# Side-chain replacements in a nanobody against a site-specific integrase

The target is a site-specific integrase from Gammaproteobacteria, or possibly one domain of it. Enzymes of this kind recombine DNA at defined sequences.

Target sequence: MASMFLNFVREFMTTRRYARRTIDTYEHWIRFYILYHGKKHPSQMAEPEVEAFLSYLSNQRNVAVKTQATALNALALFIPAYYSAPVILGNALS

Starting nanobody (VHH) sequence: QVQLAETGGGLVQPGGARTLSCAASESSFRFLIMGWYRQAPGKPRELVAEIAINGTTNYGDSLKGRFTISRDNAANTVNLQMNNLAPEDTALYYCNAERAGYGGSEHYWGQGTQVTVSS

Predicted starting complex, target first:
Amino acid sequence: MASMFLNFVREFMTTRRYARRTIDTYEHWIRFYILYHGKKHPSQMAEPEVEAFLSYLSNQRNVAVKTQATALNALALFIPAYYSAPVILGNALS
Amino acid sequence: QVQLAETGGGLVQPGGARTLSCAASESSFRFLIMGWYRQAPGKPRELVAEIAINGTTNYGDSLKGRFTISRDNAANTVNLQMNNLAPEDTALYYCNAERAGYGGSEHYWGQGTQVTVSS
């Protein structure tokens, strides 16, 4: 189930010619998000789940603000509740 | 690398209780999904319980209500409380740790601890 979603993510980004490192990074953060929530399928998760995960990351000493922005951008691209957050996404892609 | 060490196995009478413990060597324990699996002779390894980073628990279908998983992030341990044990619970119990990798999930396994429920 989750592996099919992550395959979609990889194919979507490959078709749009994202760099391999960017694809690997986004896939990593989405996988981490799924694991954080006990392997709940992404279609059953929305804004509260994303906010909980980002709050968790911000409370970890070893996660920088730039890293948190990258995680948000990865989730925003593929989690419907966040598809209209272009400012953070644009910064992560530069 | 995560190294896992299980304790608490042994012989128990039917209807009895037992707590298994797993100590992890990883300093980033709080970033791991921790779980217990078991394997009886001639049977495939099966999920007993797992506990996610956020504390969400999942159990094998036949084990719900009798087994409880918990974790202590300060002590880097995960515990499995087993109640009302029956002979069919006899198995080698393995601790498992899982984390997100860049090419897939990474799994780490302990050596296992034997639980034997005597008739």

The site is mostly helical, comprising Asp24, Thr25, His28, Arg31, Phe32, Leu35, Tyr36, His37 and Tyr56, with Gly38, Lys39 and Asn62 in loops. The nanobody, numbered sequentially along its chain, approaches it with all three CDR loops. Every structure and outcome here is computed, and none is measured. Each variant is built on the working design, the best so far, and compared with it.

## Ile53Val/Asn58Tyr/Tyr102Ile

This variant is predicted to bind much more weakly, and no reliable complex emerges. In the starting CDR2, Ile53 rests against the target's Phe32, Tyr36 and Tyr56, while Asn58 hydrogen-bonds to the backbone of target Gly38. Tyr102 in CDR3 lies on the target's Asp24 and His28. Any of these contacts could suffer, so the cause is unresolved.

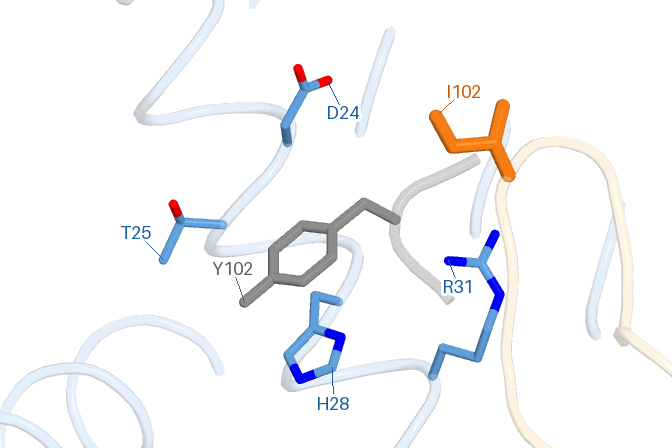
Tyr102Ile, overlaid on the earlier pose near target Asp24, Thr25, His28 and Arg31, with the old side chain gray, the new one orange and target residues blue. Only one of the repeated predictions is pictured each time, with dashes for its possible hydrogen bonds; only those that persist from model to model count as bonds in the text.

## Ala100Leu/Tyr102Thr/Ser105Glu

Predicted binding is sharply reduced, and the nanobody's position becomes uncertain. In the working CDR3, Ala100 sits against the target's Arg31 and Phe32, and Ser105 grazes target Arg31 and Leu35. The variant adds bulk and charge here while removing the ring that covers target His28, and these effects cannot be separated.

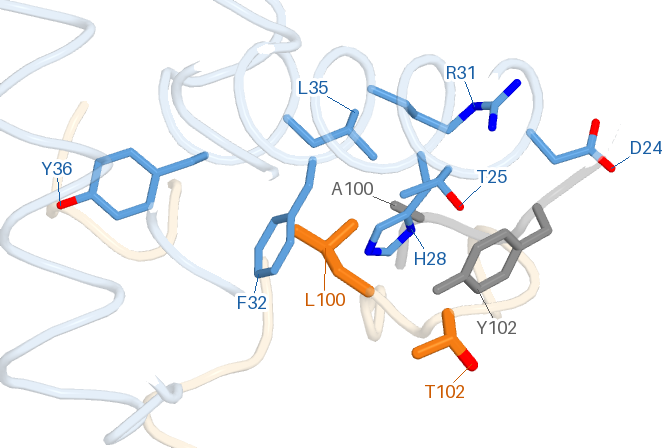
Ala100Leu and Tyr102Thr, with target residues including Asp24, His28, Arg31 and Phe32.

## Ile53Val

Alone, this replacement has a negative predicted effect and leaves the binding geometry in doubt. Valine keeps isoleucine's branching but is one carbon shorter. That extra reach probably helps fill the space among the target's Phe32, Tyr36 and Tyr56 rings.

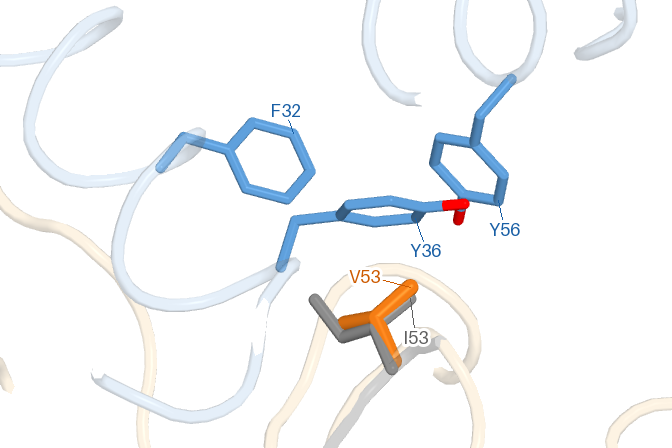
Ile53Val beside target Phe32, Tyr36 and Tyr56.

## Arg30Gly/Met34Ile/Thr56Ser

The variant outperforms the starting nanobody in silico. Arg30 in CDR1 only brushes the target's Tyr56 and Gln60, whereas Gly30 forms a backbone hydrogen bond to that tyrosine. Neither residue at binder position 34 makes steady contact, and the new Ser56 in CDR2 lightly touches target His37 and Gly38. Meanwhile, the binder's Asn54 gains packing against target His37, and its Phe31 loses packing against target Tyr56 and Gln60.

Glycine's flexibility may let the backbone reach its new partner, although no replacement is tested alone. All three are carried into the working design.

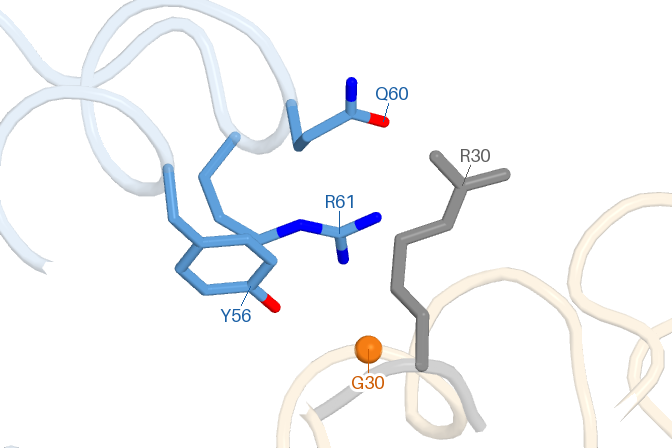
Arg30Gly near target Tyr56, Gln60 and Arg61.

## Gly30Arg/Asn54Gly/Ser56Val

This combination is predicted to bind far more weakly, with no dependable placement. Asn54 in CDR2 nestles against the target's Tyr36 and His37, pairing backbone to backbone with the former and hydrogen-bonding to the latter. Glycine removes its side chain and loosens the loop. Restoring Arg30 may also cost the bond to target Tyr56, and Val56 adds a nonpolar group near target His37.

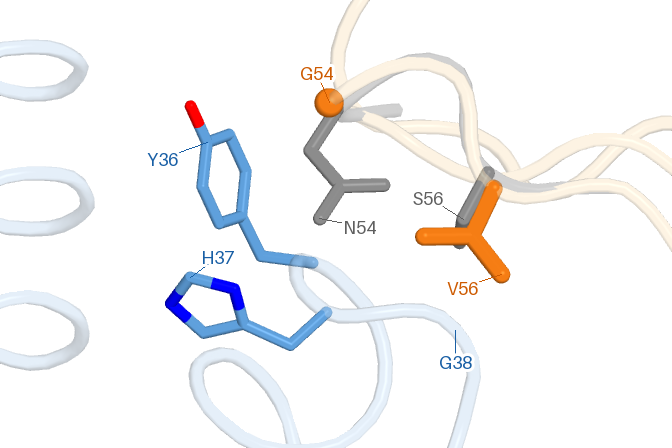
Asn54Gly and Ser56Val, superimposed on the earlier pose beside target Tyr36, His37 and Gly38.

## Gly30Arg/Asn54Trp/Tyr102Gly

The predicted effect is strongly negative, and the complex is poorly defined. Tryptophan puts a large ring where the compact Asn54 meets target Tyr36 and His37, while Gly102 has no side chain to lay against target His28. With Arg30 also restored, all three loops change and no single cause stands out.

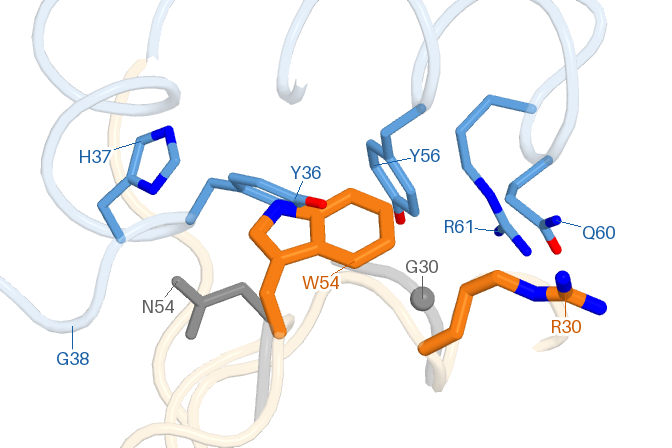
Asn54Trp and Gly30Arg, laid over the earlier pose near target Tyr36, His37, Tyr56 and Gln60.

## Ala52Tyr

This single replacement underperforms markedly in silico and yields no trustworthy pose. Ala52 in CDR2 makes glancing contact with the target from Leu35 through Gly38. Light contact need not mean spare room: a tyrosine ring probably crowds this stretch or displaces the binder's neighbouring Ile53 and Asn54.

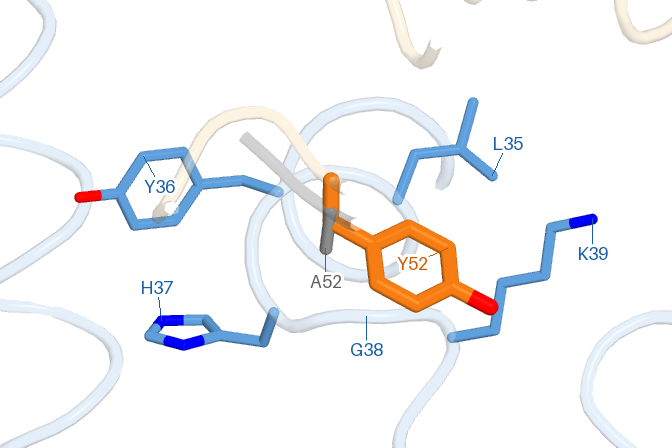
Ala52Tyr alongside target Leu35, Tyr36, His37, Gly38 and Lys39.

## Ile33Phe

With this replacement the nanobody is predicted to bind much more tightly. Ile33 in CDR1 lies against the target's Leu35 and Lys39, and phenylalanine keeps both while extending to Gly38. The binder's Ile53 also gains contact with target Leu35, although Asn54 gives up its packing against target His37.

A flat, nonpolar ring plausibly suits this surface, since glycine leaves its backbone exposed and both leucine and the stem of lysine offer hydrocarbon. Phe33 joins the working design.

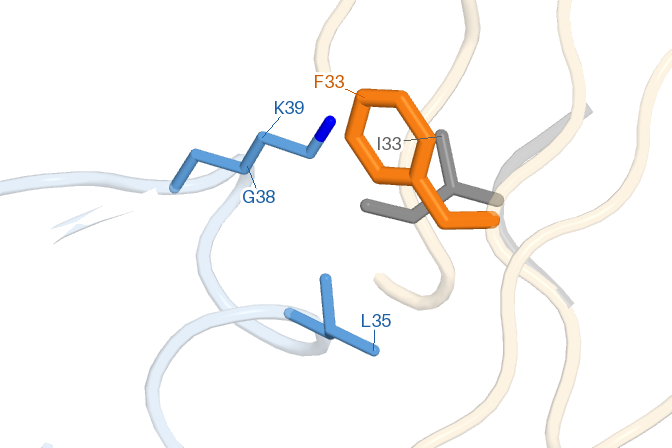
Ile33Phe with target Leu35, Gly38 and Lys39.

## Gly101Ala

Predicted binding is essentially unchanged. In the working design, this CDR3 position only skims the target's His28 and Arg31, and alanine does the same. The methyl group seems to fit without adding anything useful, so Gly101 stays.

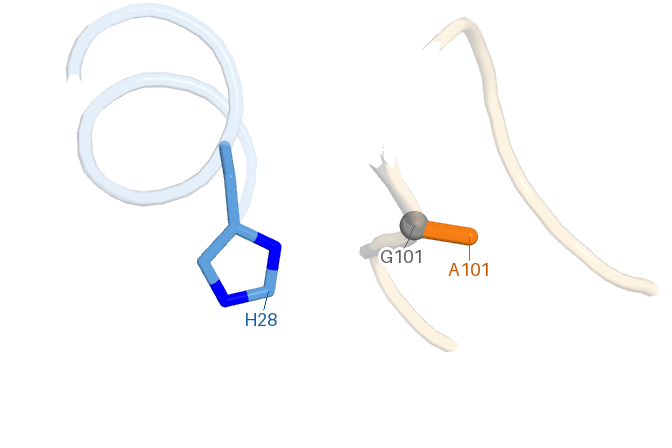
Gly101Ala next to target His28.

## Phe33Arg/Ala100His/Gly104Phe

The variant falls far behind in predicted binding and has no well-determined orientation. Arginine replaces the Phe33 ring with a positive charge at the position facing target Lys39. Histidine and phenylalanine enlarge two small CDR3 residues near target Arg31. Repulsion and crowding are both plausible.

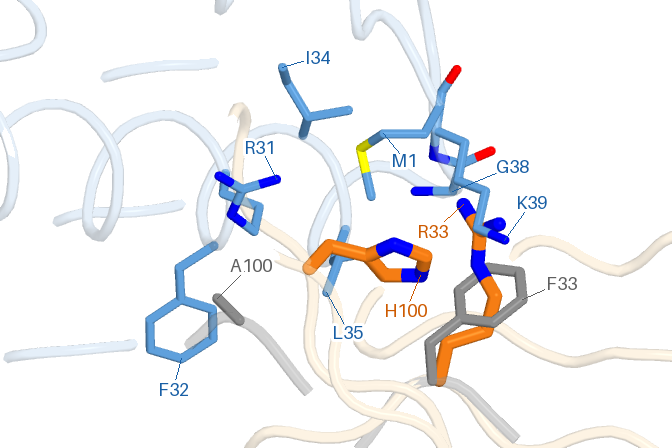
Ala100His and Phe33Arg, placed on the earlier pose with target residues including Arg31, Phe32, Leu35 and Lys39.

## Asn54Leu/Gly103Pro/Gly104Pro

A large loss of binding is predicted, with no convincing complex. Leucine resembles asparagine in size but has no amide, so it may weaken the binder's hydrogen bonding to the backbone of target Tyr36. Gly103 and Gly104 have little or no target contact, but consecutive prolines could force CDR3 into another shape.

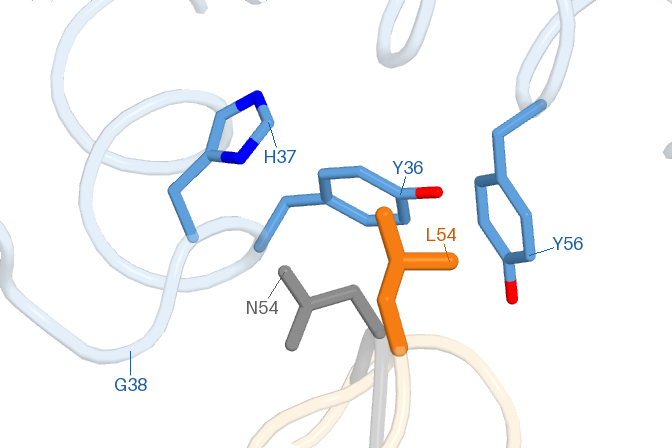
Asn54Leu, overlaid on the earlier pose near target Tyr36, His37, Gly38 and Tyr56.

## Ile53Pro

Predicted binding drops steeply, and the pose cannot be assigned with confidence. Ile53 now touches the target's Phe32, Leu35, Tyr36 and Tyr56. Proline, like valine, has less reach, and it also constrains the backbone beside the binder's Asn54. Both results suggest that this hydrophobic cluster needs isoleucine's length.

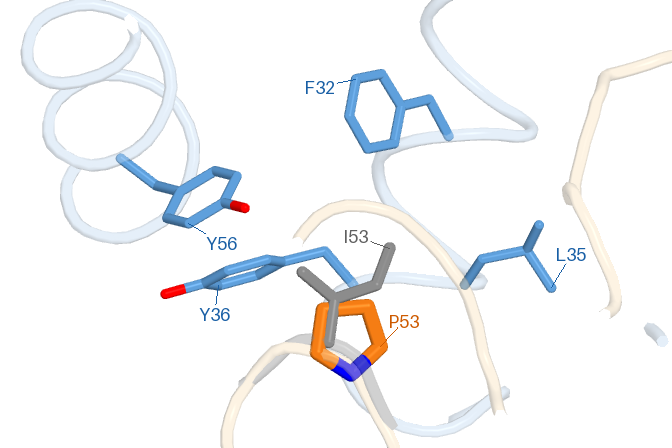
Ile53Pro among target Phe32, Leu35, Tyr36 and Tyr56.

## Ala100Leu

On its own, this replacement is predicted to bind far more weakly, leaving no credible docking arrangement. Alanine's methyl group already meets the target's Arg31 and Phe32, so there is probably no room for more. That reading also fits the earlier variants with leucine or histidine here.

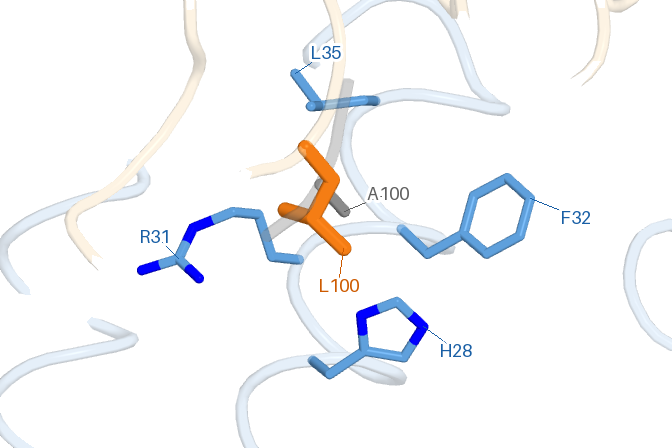
Ala100Leu near target His28, Arg31, Phe32 and Leu35.

## Phe31Arg/Glu98Ser/Ser105Asn

This variant underperforms by a wide margin in silico, and its interface is unresolved. Phe31 in CDR1 lies against target Phe32, while Glu98 in CDR3 rests on target Leu35 and forms a salt bridge with Lys39. The replacements remove both the ring and the negative charge, either of which could matter. Ser105 has only a marginal contact with target Arg31.

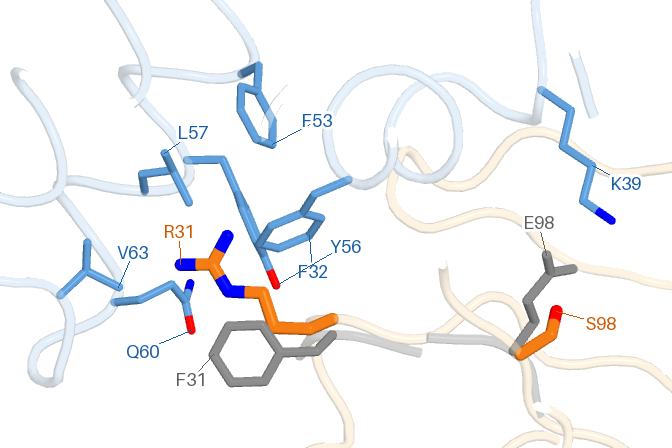
Phe31Arg and Glu98Ser, superimposed on the earlier pose with target residues including Phe32, Lys39 and Tyr56.

## Phe33Arg/Arg99Tyr/Gly103Arg

Predicted binding is greatly reduced. Arg33 still lies on target Leu35, but loses the ring's packing against Gly38 and Lys39 and brings its positive charge close to that lysine. In CDR3, Tyr99 merely grazes target His28 and Leu35, and Arg103 just reaches target Asp24. Repulsion and lost packing at binder position 33 are a likely explanation, consistent with the other Arg33 variant, though neither isolates it.

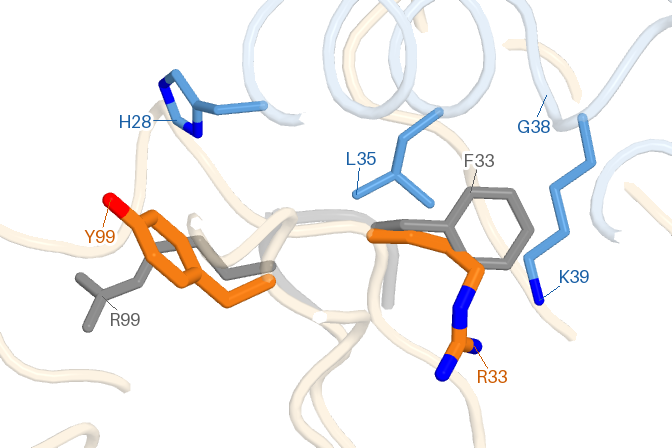
Phe33Arg and Arg99Tyr with target His28, Leu35, Gly38 and Lys39.

## Phe31Tyr/Glu98Asp/Gly104Thr

The predicted effect is heavily negative, although most contacts survive. Tyr31 still meets target Phe32, and Asp98 keeps both the contact with target Leu35 and the salt bridge to Lys39, now also packing against the lysine. Thr104 loses glycine's faint contact with target Arg31, and the binder's Ala100 no longer packs there. These small shifts do not explain so large a drop.

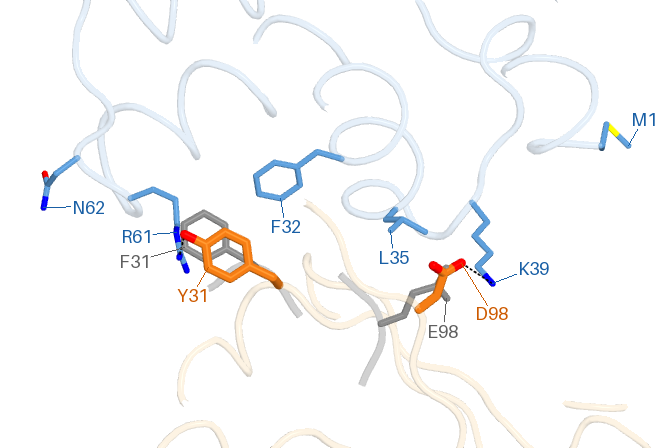
Phe31Tyr and Glu98Asp, with target residues including Phe32, Leu35 and Lys39.

## The final design

The best design carries Arg30Gly/Ile33Phe/Met34Ile/Thr56Ser. It is predicted to bind much more tightly than the starting nanobody, and its modelled interface is moderately confident.

Final sequence: QVQLAETGGGLVQPGGARTLSCAASESSFGFLFIGWYRQAPGKPRELVAEIAINGSTNYGDSLKGRFTISRDNAANTVNLQMNNLAPEDTALYYCNAERAGYGGSEHYWGQGTQVTVSS

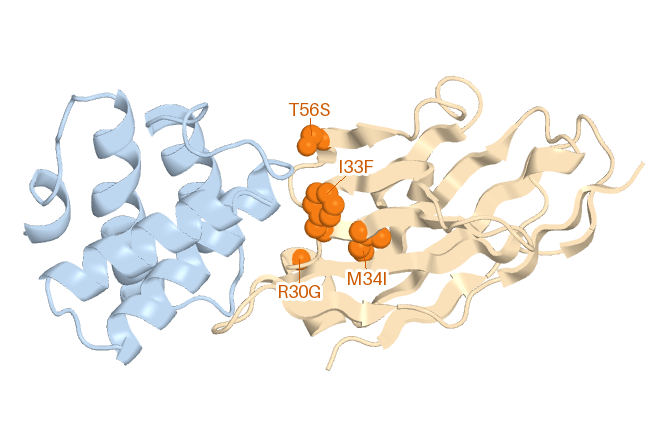
The whole final complex, with the target pale blue, the nanobody pale orange and side chains that differ from the start as orange spheres.

## What the target wants from a binder

The predictions favor close nonpolar packing around the target's Phe32 and Leu35. Single replacements give the clearest evidence: binder position 33 prefers phenylalanine over isoleucine against target Leu35, Gly38 and Lys39, position 53 needs isoleucine's reach into the aromatic cluster, and positions 52 and 100 suit a small alanine.

Other preferences rest on modelled contacts and combined replacements. The binder's Gly30 and Asn54 supply hydrogen bonds to target Tyr56 and Tyr36, respectively, and its Glu98 offers a negative charge to target Lys39. Aromatic binder residues complete the interface, with Phe31 on target Phe32 and Tyr102 on target Thr25 and His28.

The predictions argue against bulk at binder positions 52 and 100, a shorter side chain or proline at 53 and, less directly, positive charge facing the target's Lys39.